Mutating a helical minibinder against a bacterial YceI-like protein

The target is a bacterial lipid/polyisoprenoid-binding YceI-like domain-containing protein, with this sequence: MASVALDKVHSSLDFQIKHMMVSKAKGTFQNFDVDFDGSIEDLENASVKVVIPVESIDTGQKDRDDHLKNGDFFEAENHPNLEFVSKKIEKISDDEYKFTGDFTMKGVTNEETFTVEYNGTSKSPMDGSTVAGFDVEGKINREAYGVAFNAPLETGGVMLGRDVKFTGNFEFIVE

The starting design is a 72-residue minibinder: MTAREYHSIFLYYGSVLIDIHDQSDNPEIKRVARELIKLVREALKKGEAPEKWKKISREVAELIEMTLEAMQ

Modelled complex:
């Protein structure tokens, strides 16, 4: 029986949000856990749980990182984790899947769908273990989670886009 | 708006101005962004929100328009 464990060293999770189409706020989550239950060969019958500590956010600007963790955005003191719990995994093609599940942010849970591309397996030259790779992407509307902060302008309008784009590159050790 | 609300808005303006400065290839946009970053930092230090807000907010809006035009 194979076990499937996240290889954090070779995995990454990124996000971005646009500022009125003129620039992008980009960042990474430096820490995350993925609980995978099932087998790589039968993803449609597998399940996943993802837990992402908000404290691990890194946008390359300390003041912005602090601001994102405060009550204007994620409110990390009261809601320390983003979470995703899969409910349905659909195979679209040989290497593409849709993962639908409950995404929780700032204490609010909504159903979201992410696109997952399966990149196949390879053998590790270090110990012969099998490594499976995945690319993940999706978008969420932050306002649906109560993350409604924006910055008004004297001339009218607001600066911050509603969509948060997530992208991830995940490797799993199978065995 | 309260002083806390202005402080939060100015922190956000600063972060966006840095993004514009770093991501733009247009030297005039980079120059204006750098000048606005200085004004935002001064406003955060002093805590004088209403007078600084109108000036900085209008200039940020103008920089956004310049940036959009340069992208066409």
């Amino acid at each position: 029986m194979a076990s499937v464990a996240l290889d954090k060293v070779h995995s990454s999770l990124d996000f971005q949000i646009k500022h009125m189409m003129v620039s992008k706020a980009k960042g990474t989550f430096q820490n995350f856990d993925v609980d995978f239950d099932g087998s790589i060969e039968d993803l449609e019958n597998a399940s996943v749980k993802v837990v992402i500590p908000v404290e691990s956010i890194d946008t390359g600007q300390k003041d912005r990182d602090d601001h994102l963790k405060n009550g204007d955005f994620f409110e990390a003191e009261n809601h320390p984790n983003l979470e995703f719990v899969s409910k349905k995994i659909e195979k679209i093609s040989d290497d593409e899947y849709k993962f639908t599940g409950d995404f929780t942010m700032k204490g609010v849970t909504n159903e979201e769908t992410f696109t997952v591309e399966y990149n196949g397996t390879s053998k590790s030259p270090m110990d012969g273990s099998t490594v499976a790779g995945f690319d993940v992407e999706g978008k969420i509307n932050r306002e649906a989670y109560g993350v409604a902060f924006n910055a008004p302008l004297e001339t009218g309008g607001v600066m911050l886009g509603r969509d948060v784009k997530f992208t991830g590159n995940f490797e799993f050790i199978v065995e | 708006m309260t002083a806390r609300e202005y402080h939060s808005i100015f922190l956000y303006y600063g972060s966006v101005l840095i993004d514009i400065h770093d991501q733009s290839d247009n030297p005039e946009i980079k120059r204006v962004a750098r000048e606005l970053i200085k004004l935002v930092r001064e406003a955060l230090k002093k805590g004088e929100a209403p007078e600084k807000w109108k000036k900085i907010s209008r200039e940020v809006a103008e920089l956004i328009e310049m940036t959009l035009e340069a992208m066409q």

The site on the target has three parts: a mostly strand-forming stretch from His19 to Ala25, a polar patch around Gln61, Arg64, His67 and Asp72, and a largely hydrophobic loop from Phe149 to Leu160 that also carries the acidic Glu154. The binder meets them with helices 1 and 3. All structures and binding effects here are computed, and it would take experiments to confirm them. Every mutation is in the binder, and each mutant is compared with the parent sequence, the best design up to that point.

1. What happens when helix 3 receives K54A and S57Y? The mutant underperforms badly in silico and has no reliable binding pose. In the parent sequence both residues lie against target Glu154, and Ser57 also touches target Leu153 and hydrogen-bonds to the Glu154 backbone. Alanine removes a positive charge beside an acid, while tyrosine may be too bulky for serine's place.

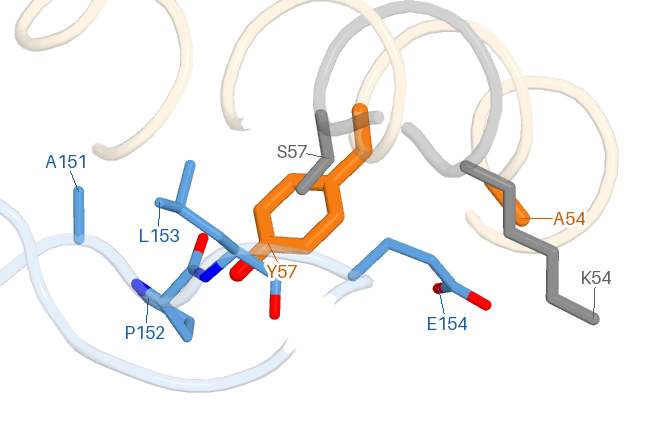
S57Y and K54A, overlaid on the parent's pose near Leu153 and Glu154, with old side chains gray, new ones orange and target residues blue. Dashes in these pictures mark polar contacts in a single prediction; the text counts only contacts that most of the models share.

2. How does helix 1 respond to Y13D and Q23E? The pair is predicted to be strongly deleterious, and the binder's placement becomes uncertain. Tyr13 normally rests on target Ala151, Leu153 and Met159 and hydrogen-bonds to the Pro152 backbone, a reach that a short, charged aspartate lacks. Gln23 bonds to the backbone of target Lys24, and glutamate cannot donate a hydrogen bond as its amide can. Either change could be responsible.

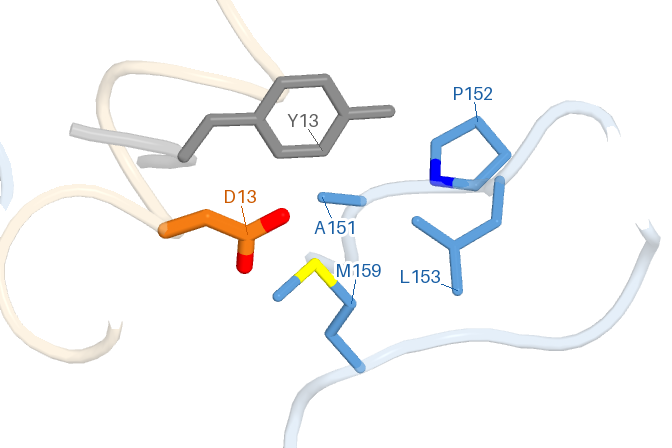
Y13D, overlaid on the parent's pose beside target Ala151, Pro152, Leu153 and Met159.

3. And Y12H together with V60A? The modelled interaction gets much weaker, with no dependable complex. Tyr12 hydrogen-bonds to target His19 and nestles among Phe149, Ala151, Met159 and Leu160, while Val60 covers target Leu153 and Met159. A more polar histidine and a smaller alanine probably leave this greasy surface poorly covered.

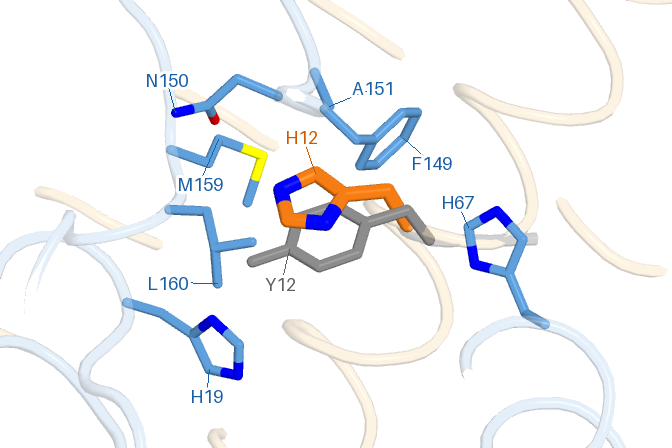
Y12H, overlaid on the parent's pose among target His19, Phe149, Met159 and Leu160.

4. What do Y13K and I64Q do? They are expected to reduce affinity sharply, and no convincing pose emerges. Tyr13 and Ile64 both lean on target Met159, and Ile64 also meets target Val22. Burying a charge or an amide against nonpolar side chains costs contact with water, which plausibly explains the result.

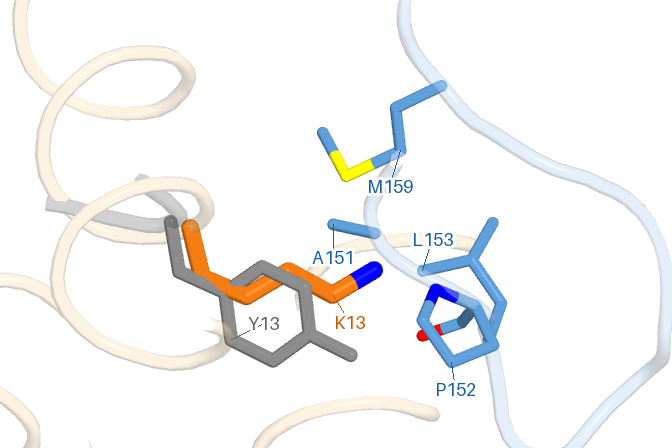
Y13K, overlaid on the parent's pose near target Ala151, Leu153 and Met159.

5. Where do R58P and I64E lead? This mutant falls far behind the parent sequence in silico and cannot be placed with confidence. Proline gives up the salt bridge from Arg58 to target Glu154 and tends to break helices. Glutamate brings a charge to the spot where Ile64 meets target Val22 and Met159, so both mutations are suspects.

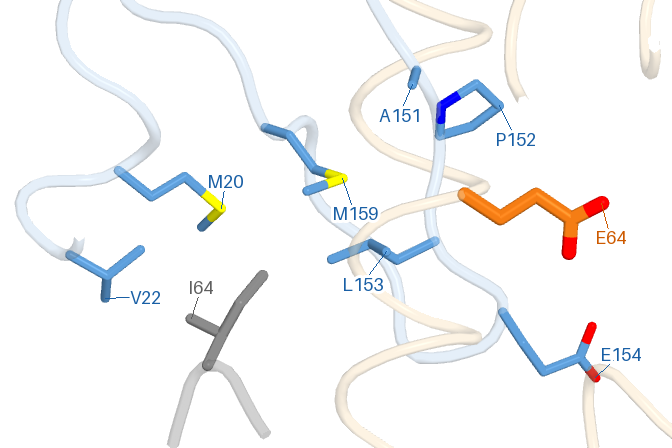
I64E, overlaid on the parent's pose near target Met20, Val22 and Met159.

6. What is the effect of S15D with A61L? The combination is expected to hurt, though less than the earlier ones, and its pose is uncertain. Ser15 lies against target Arg64 and makes a backbone hydrogen bond to target Gln61, while binder Ala61 touches target Thr155. An aspartate near arginine looks attractive, but either larger side chain may crowd a close approach.

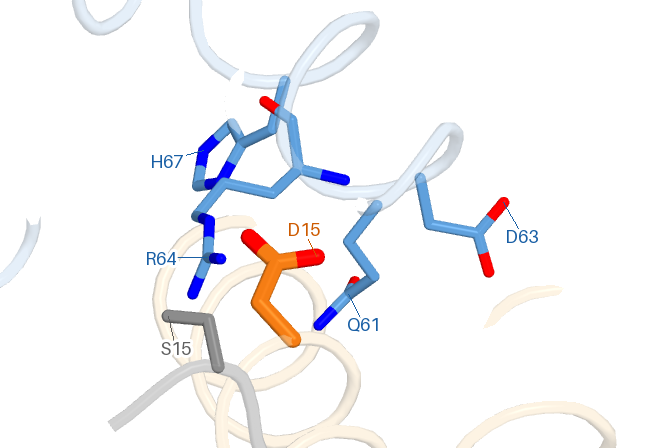
S15D near target Gln61, Asp63, Arg64 and His67.

7. How about S15G and K54R? The mutant outperforms the parent sequence in silico and takes its place. Gly15 keeps the backbone bond to target Gln61 but leaves Arg64, and Arg54 lies against target Glu154 as lysine did. Elsewhere, binder Leu11 reaches target His67 and binder Ile64 reaches target Met20. The binder may settle a little differently, though neither mutation can be credited alone.

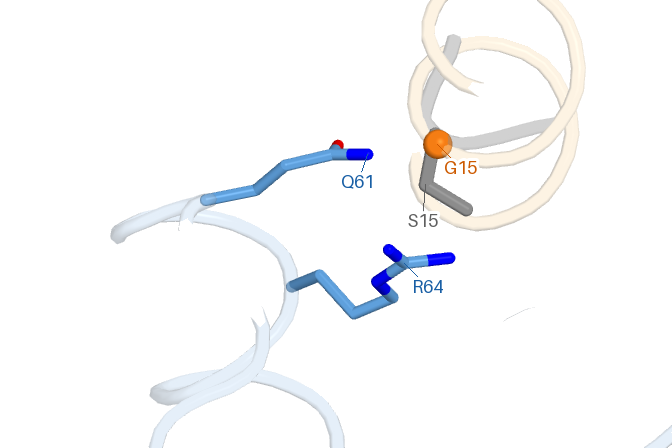
S15G beside target Gln61 and Arg64.

8. What follows from D19A and L68V? Together they are predicted to be highly deleterious, leaving no trustworthy pose. Binder Asp19 hydrogen-bonds to target His19 and Gln61 and forms a salt bridge with Arg64, none of which alanine's side chain can do. Valine also shortens the residue that rests on target Val22. The lost polar network is the likelier cause, but it is not tested separately.

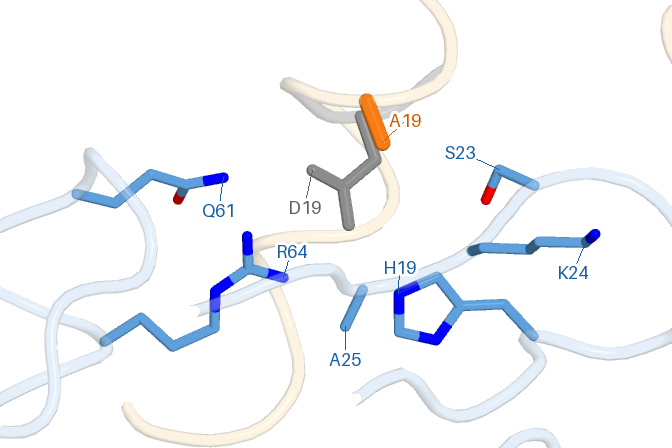
D19A, overlaid on the parent's pose near target His19, Gln61 and Arg64.

9. What if G15S is paired with W53Y? The modelled interaction weakens greatly. Ser15 regains its contact with target Arg64. Tyr53, however, trades tryptophan's packing on target Leu153 and Glu154 for a hydrogen bond to the Pro152 backbone, and binder Arg58 loses its salt bridge to Glu154. This suggests that the broader ring helps hold helix 3 against the loop.

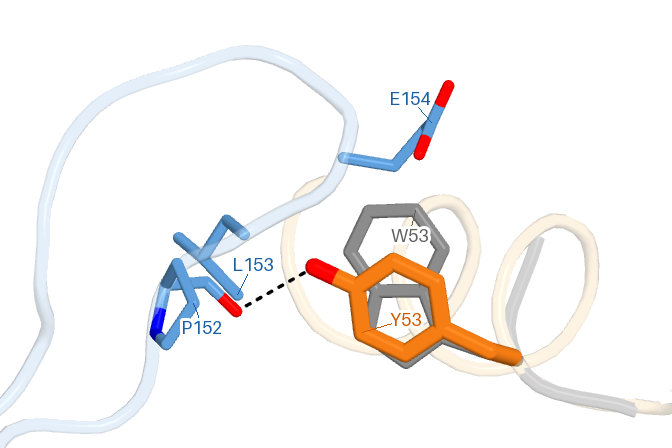
W53Y beside target Pro152, Leu153 and Glu154.

10. And G15S with V16T? A large drop in affinity is expected. Ser15 touches target Arg64, but the backbone bond to Gln61 disappears. Val16 lay on target His19 and Met159, whereas Thr16 hydrogen-bonds to His19 and exchanges Met159 for Met20. Binder Trp53 and Val60 lose target Leu153, and Asp19 stops packing against His19, so in this sequence the binder appears to shift away from the hydrophobic loop.

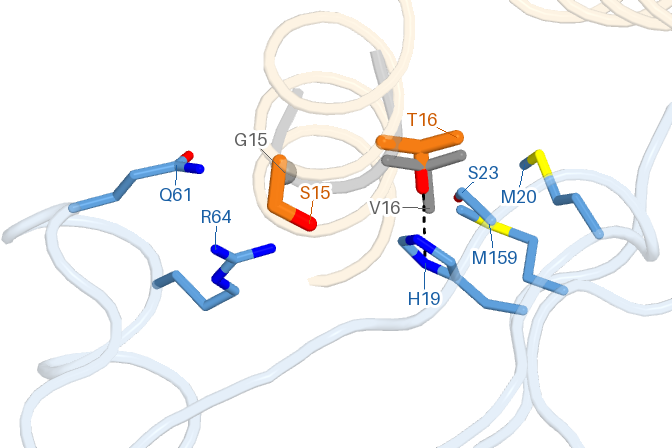
V16T and G15S with target His19, Met20, Gln61, Arg64 and Met159.

11. What do H7Y and Y12F change? They are predicted to be neutral, and the parent sequence stays. Position 7 has no lasting target contact with either side chain. Phe12 still sits among target Phe149, Ala151, Met159 and Leu160, although neither it nor binder Asp19 now hydrogen-bonds to target His19. Nonpolar packing seems to matter more at position 12 than the hydroxyl does.

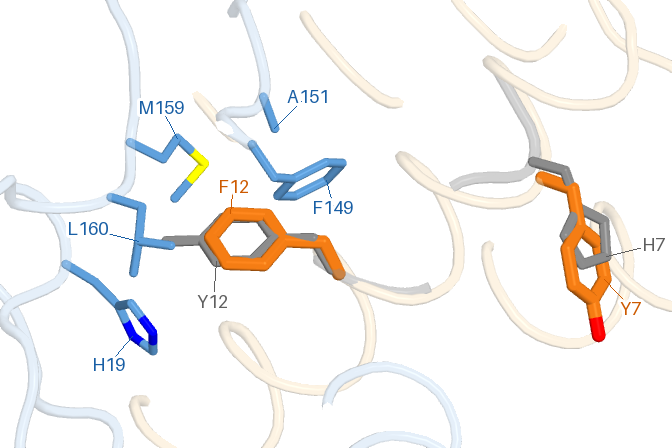
Y12F and H7Y, with target His19, Phe149, Ala151, Met159 and Leu160.

12. How does the binder fare with Y12L and V16T? It underperforms by a wide margin in silico, without a well-defined pose. Tyr12 and Val16 sit a helical turn apart, and both contact target His19 and Met159. Shrinking one while making the other more polar may loosen that patch in this parent, but there are no new contacts to confirm it.

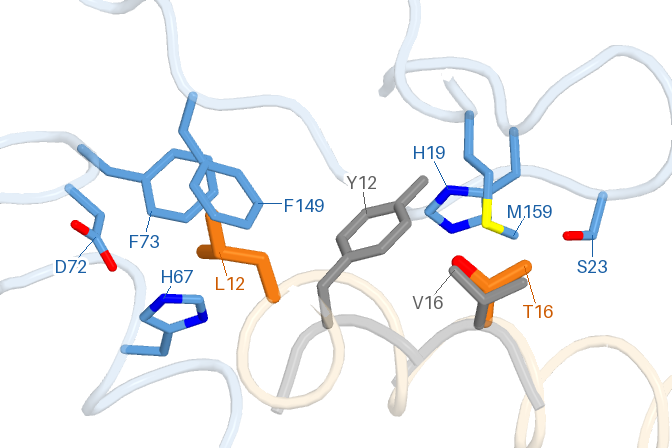
Y12L and V16T, overlaid on the parent's pose near target His19, Phe149 and Met159.

13. What comes of V16T with T67V? The pair is expected to hurt considerably, and the complex is again unresolved. Threonine adds a hydroxyl where Val16 meets target His19 and Met159, and valine removes one where Thr67 meets target Val22. Both swaps roughly preserve shape, so the old contacts do little to explain so large an effect.

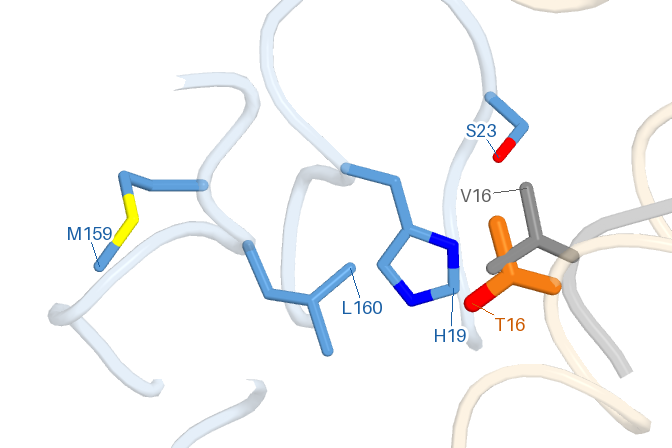
V16T near target His19, Ser23, Met159 and Leu160.

14. What happens when Y12L is combined with G15S? Affinity is expected to be greatly enhanced, and this mutant becomes the parent sequence. Leu12 gives up target His19 and Met159, keeps Phe149, Ala151 and Leu160, and adds Asn150. Ser15 touches target Arg64 while keeping the backbone bond to Gln61, and binder Trp53 loses target Leu153. Leucine may fit the loop more snugly than tyrosine. Yet each mutation has appeared in a poor mutant, so the gain belongs to the combination.

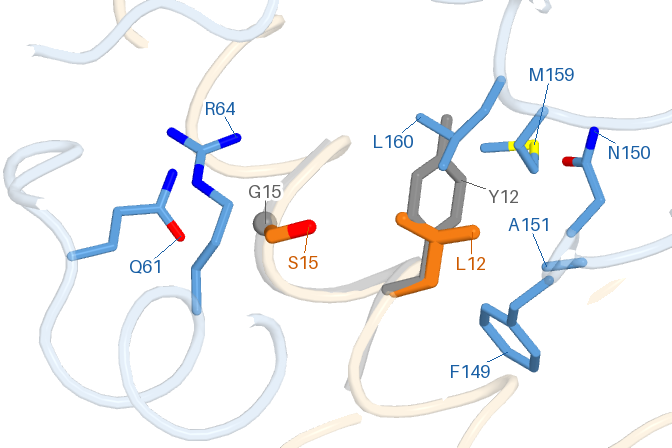
Y12L and G15S with target Gln61, Arg64, Phe149, Asn150, Ala151 and Leu160.

15. What about R4Q and S15T? The modelled interaction becomes far weaker. Arg4 forms a salt bridge with target Asp72 in the parent sequence, whereas neutral Gln4 finds no regular partner. Thr15 keeps serine's contacts and adds packing on target Gln61. The lost charge pair could be the cause, as could a branched side chain in a tight helical position.

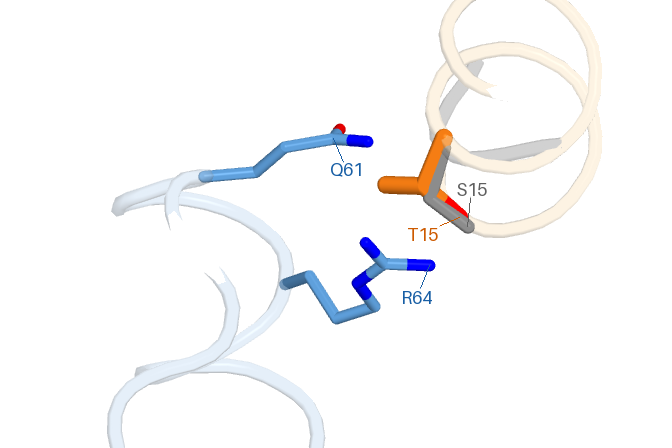
S15T beside target Gln61 and Arg64.

16. How do V16T and A61G work together? They are predicted to be beneficial and are carried forward. Thr16 lies on target His19 and Met159 just as valine did, and binder Leu12 now reaches Met159 too. Where Ala61 rested on target Thr155, glycine only grazes Leu153 and Thr155. Threonine at 16 has so far appeared only in poor mutants, so its effect probably depends on its surroundings, perhaps Leu12 with Ser15, or the room left by Gly61.

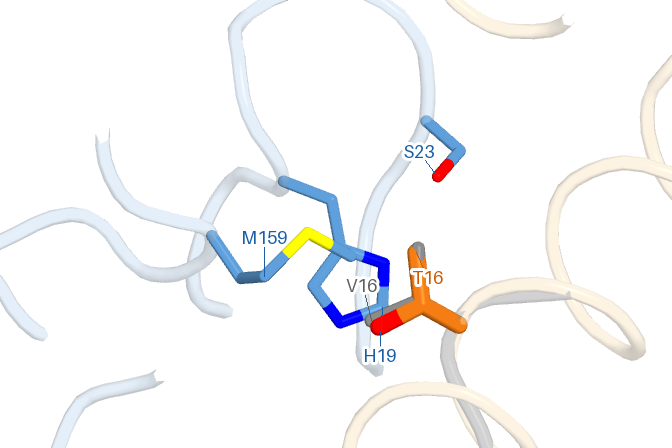
V16T near target His19, Ser23 and Met159.

17. What is the result of D19F with W53Y? The mutant underperforms severely in silico. Phe19 abandons aspartate's links to target His19, Gln61 and Arg64 and rests on target Ser23 instead. Tyr53 only brushes target Pro152 and Glu154. Binder Thr16 gains target Met20, but Ile9, Leu12 and Tyr13 lose target Pro152, Asn150 and Ala151, respectively. Helix 1 seems to slip once the polar anchor and the tryptophan are both gone.

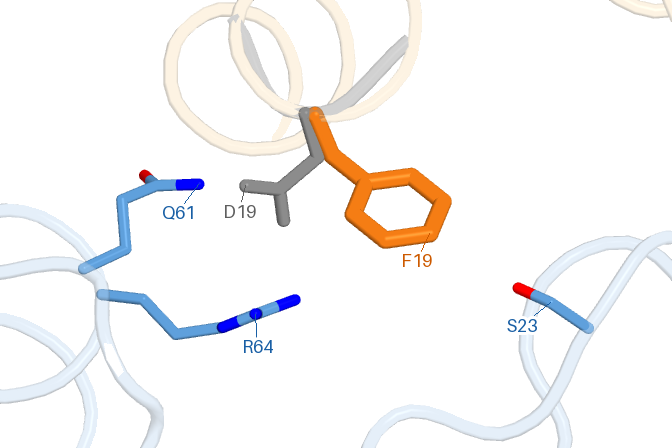
D19F, with the parent binder overlaid on the new pose near target Ser23, Gln61 and Arg64.

The best design overall is mutant 16, which differs from the start by Y12L, V16T, K54R and A61G, with position 15 back to serine. It far outperforms the starting design in silico, and its interface is predicted with confidence. Its sequence is: MTAREYHSIFLLYGSTLIDIHDQSDNPEIKRVARELIKLVREALKKGEAPEKWRKISREVGELIEMTLEAMQ

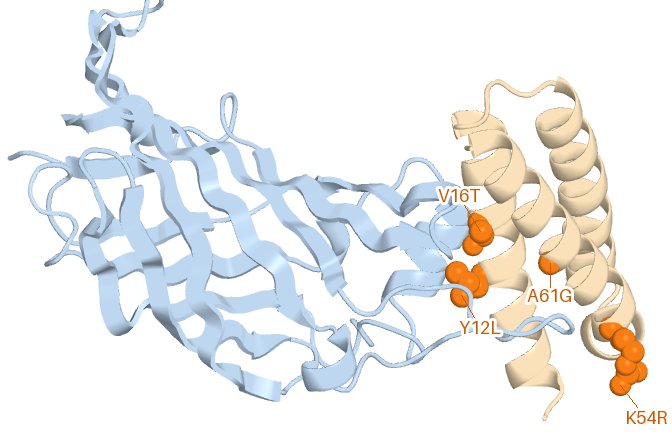
The whole final complex, with the target pale blue, the binder pale orange and side chains that differ from the start as orange spheres.

So what does this target want? The predictions favor hydrophobic cover for its Phe149 to Leu160 loop, supplied by binder Ile9, Leu12, Tyr13 and Val60, with the Tyr13 hydroxyl available to the Pro152 backbone. Binder Ile20, Ile64 and Leu68 give similar cover around target Val22. At the polar patch they favor Asp19 facing target Gln61 and Arg64, a small residue at 15, and Ser8 and probably Arg4 toward target Asp72. Around target Glu154, they favor Trp53, a small hydrogen-bonding Ser57, and arginines at 54 and 58.

The predictions argue against charged or strongly polar replacements at binder positions 12, 13 and 64, nonpolar ones at 19, tyrosine at 53, proline within helix 3, and added bulk at 15, 57 or 61. Because the mutations come in pairs, these single-position lessons remain inferences. Leu12, Ser15 and Thr16 each appear in both better and worse mutants, so they are best judged together with their neighbors.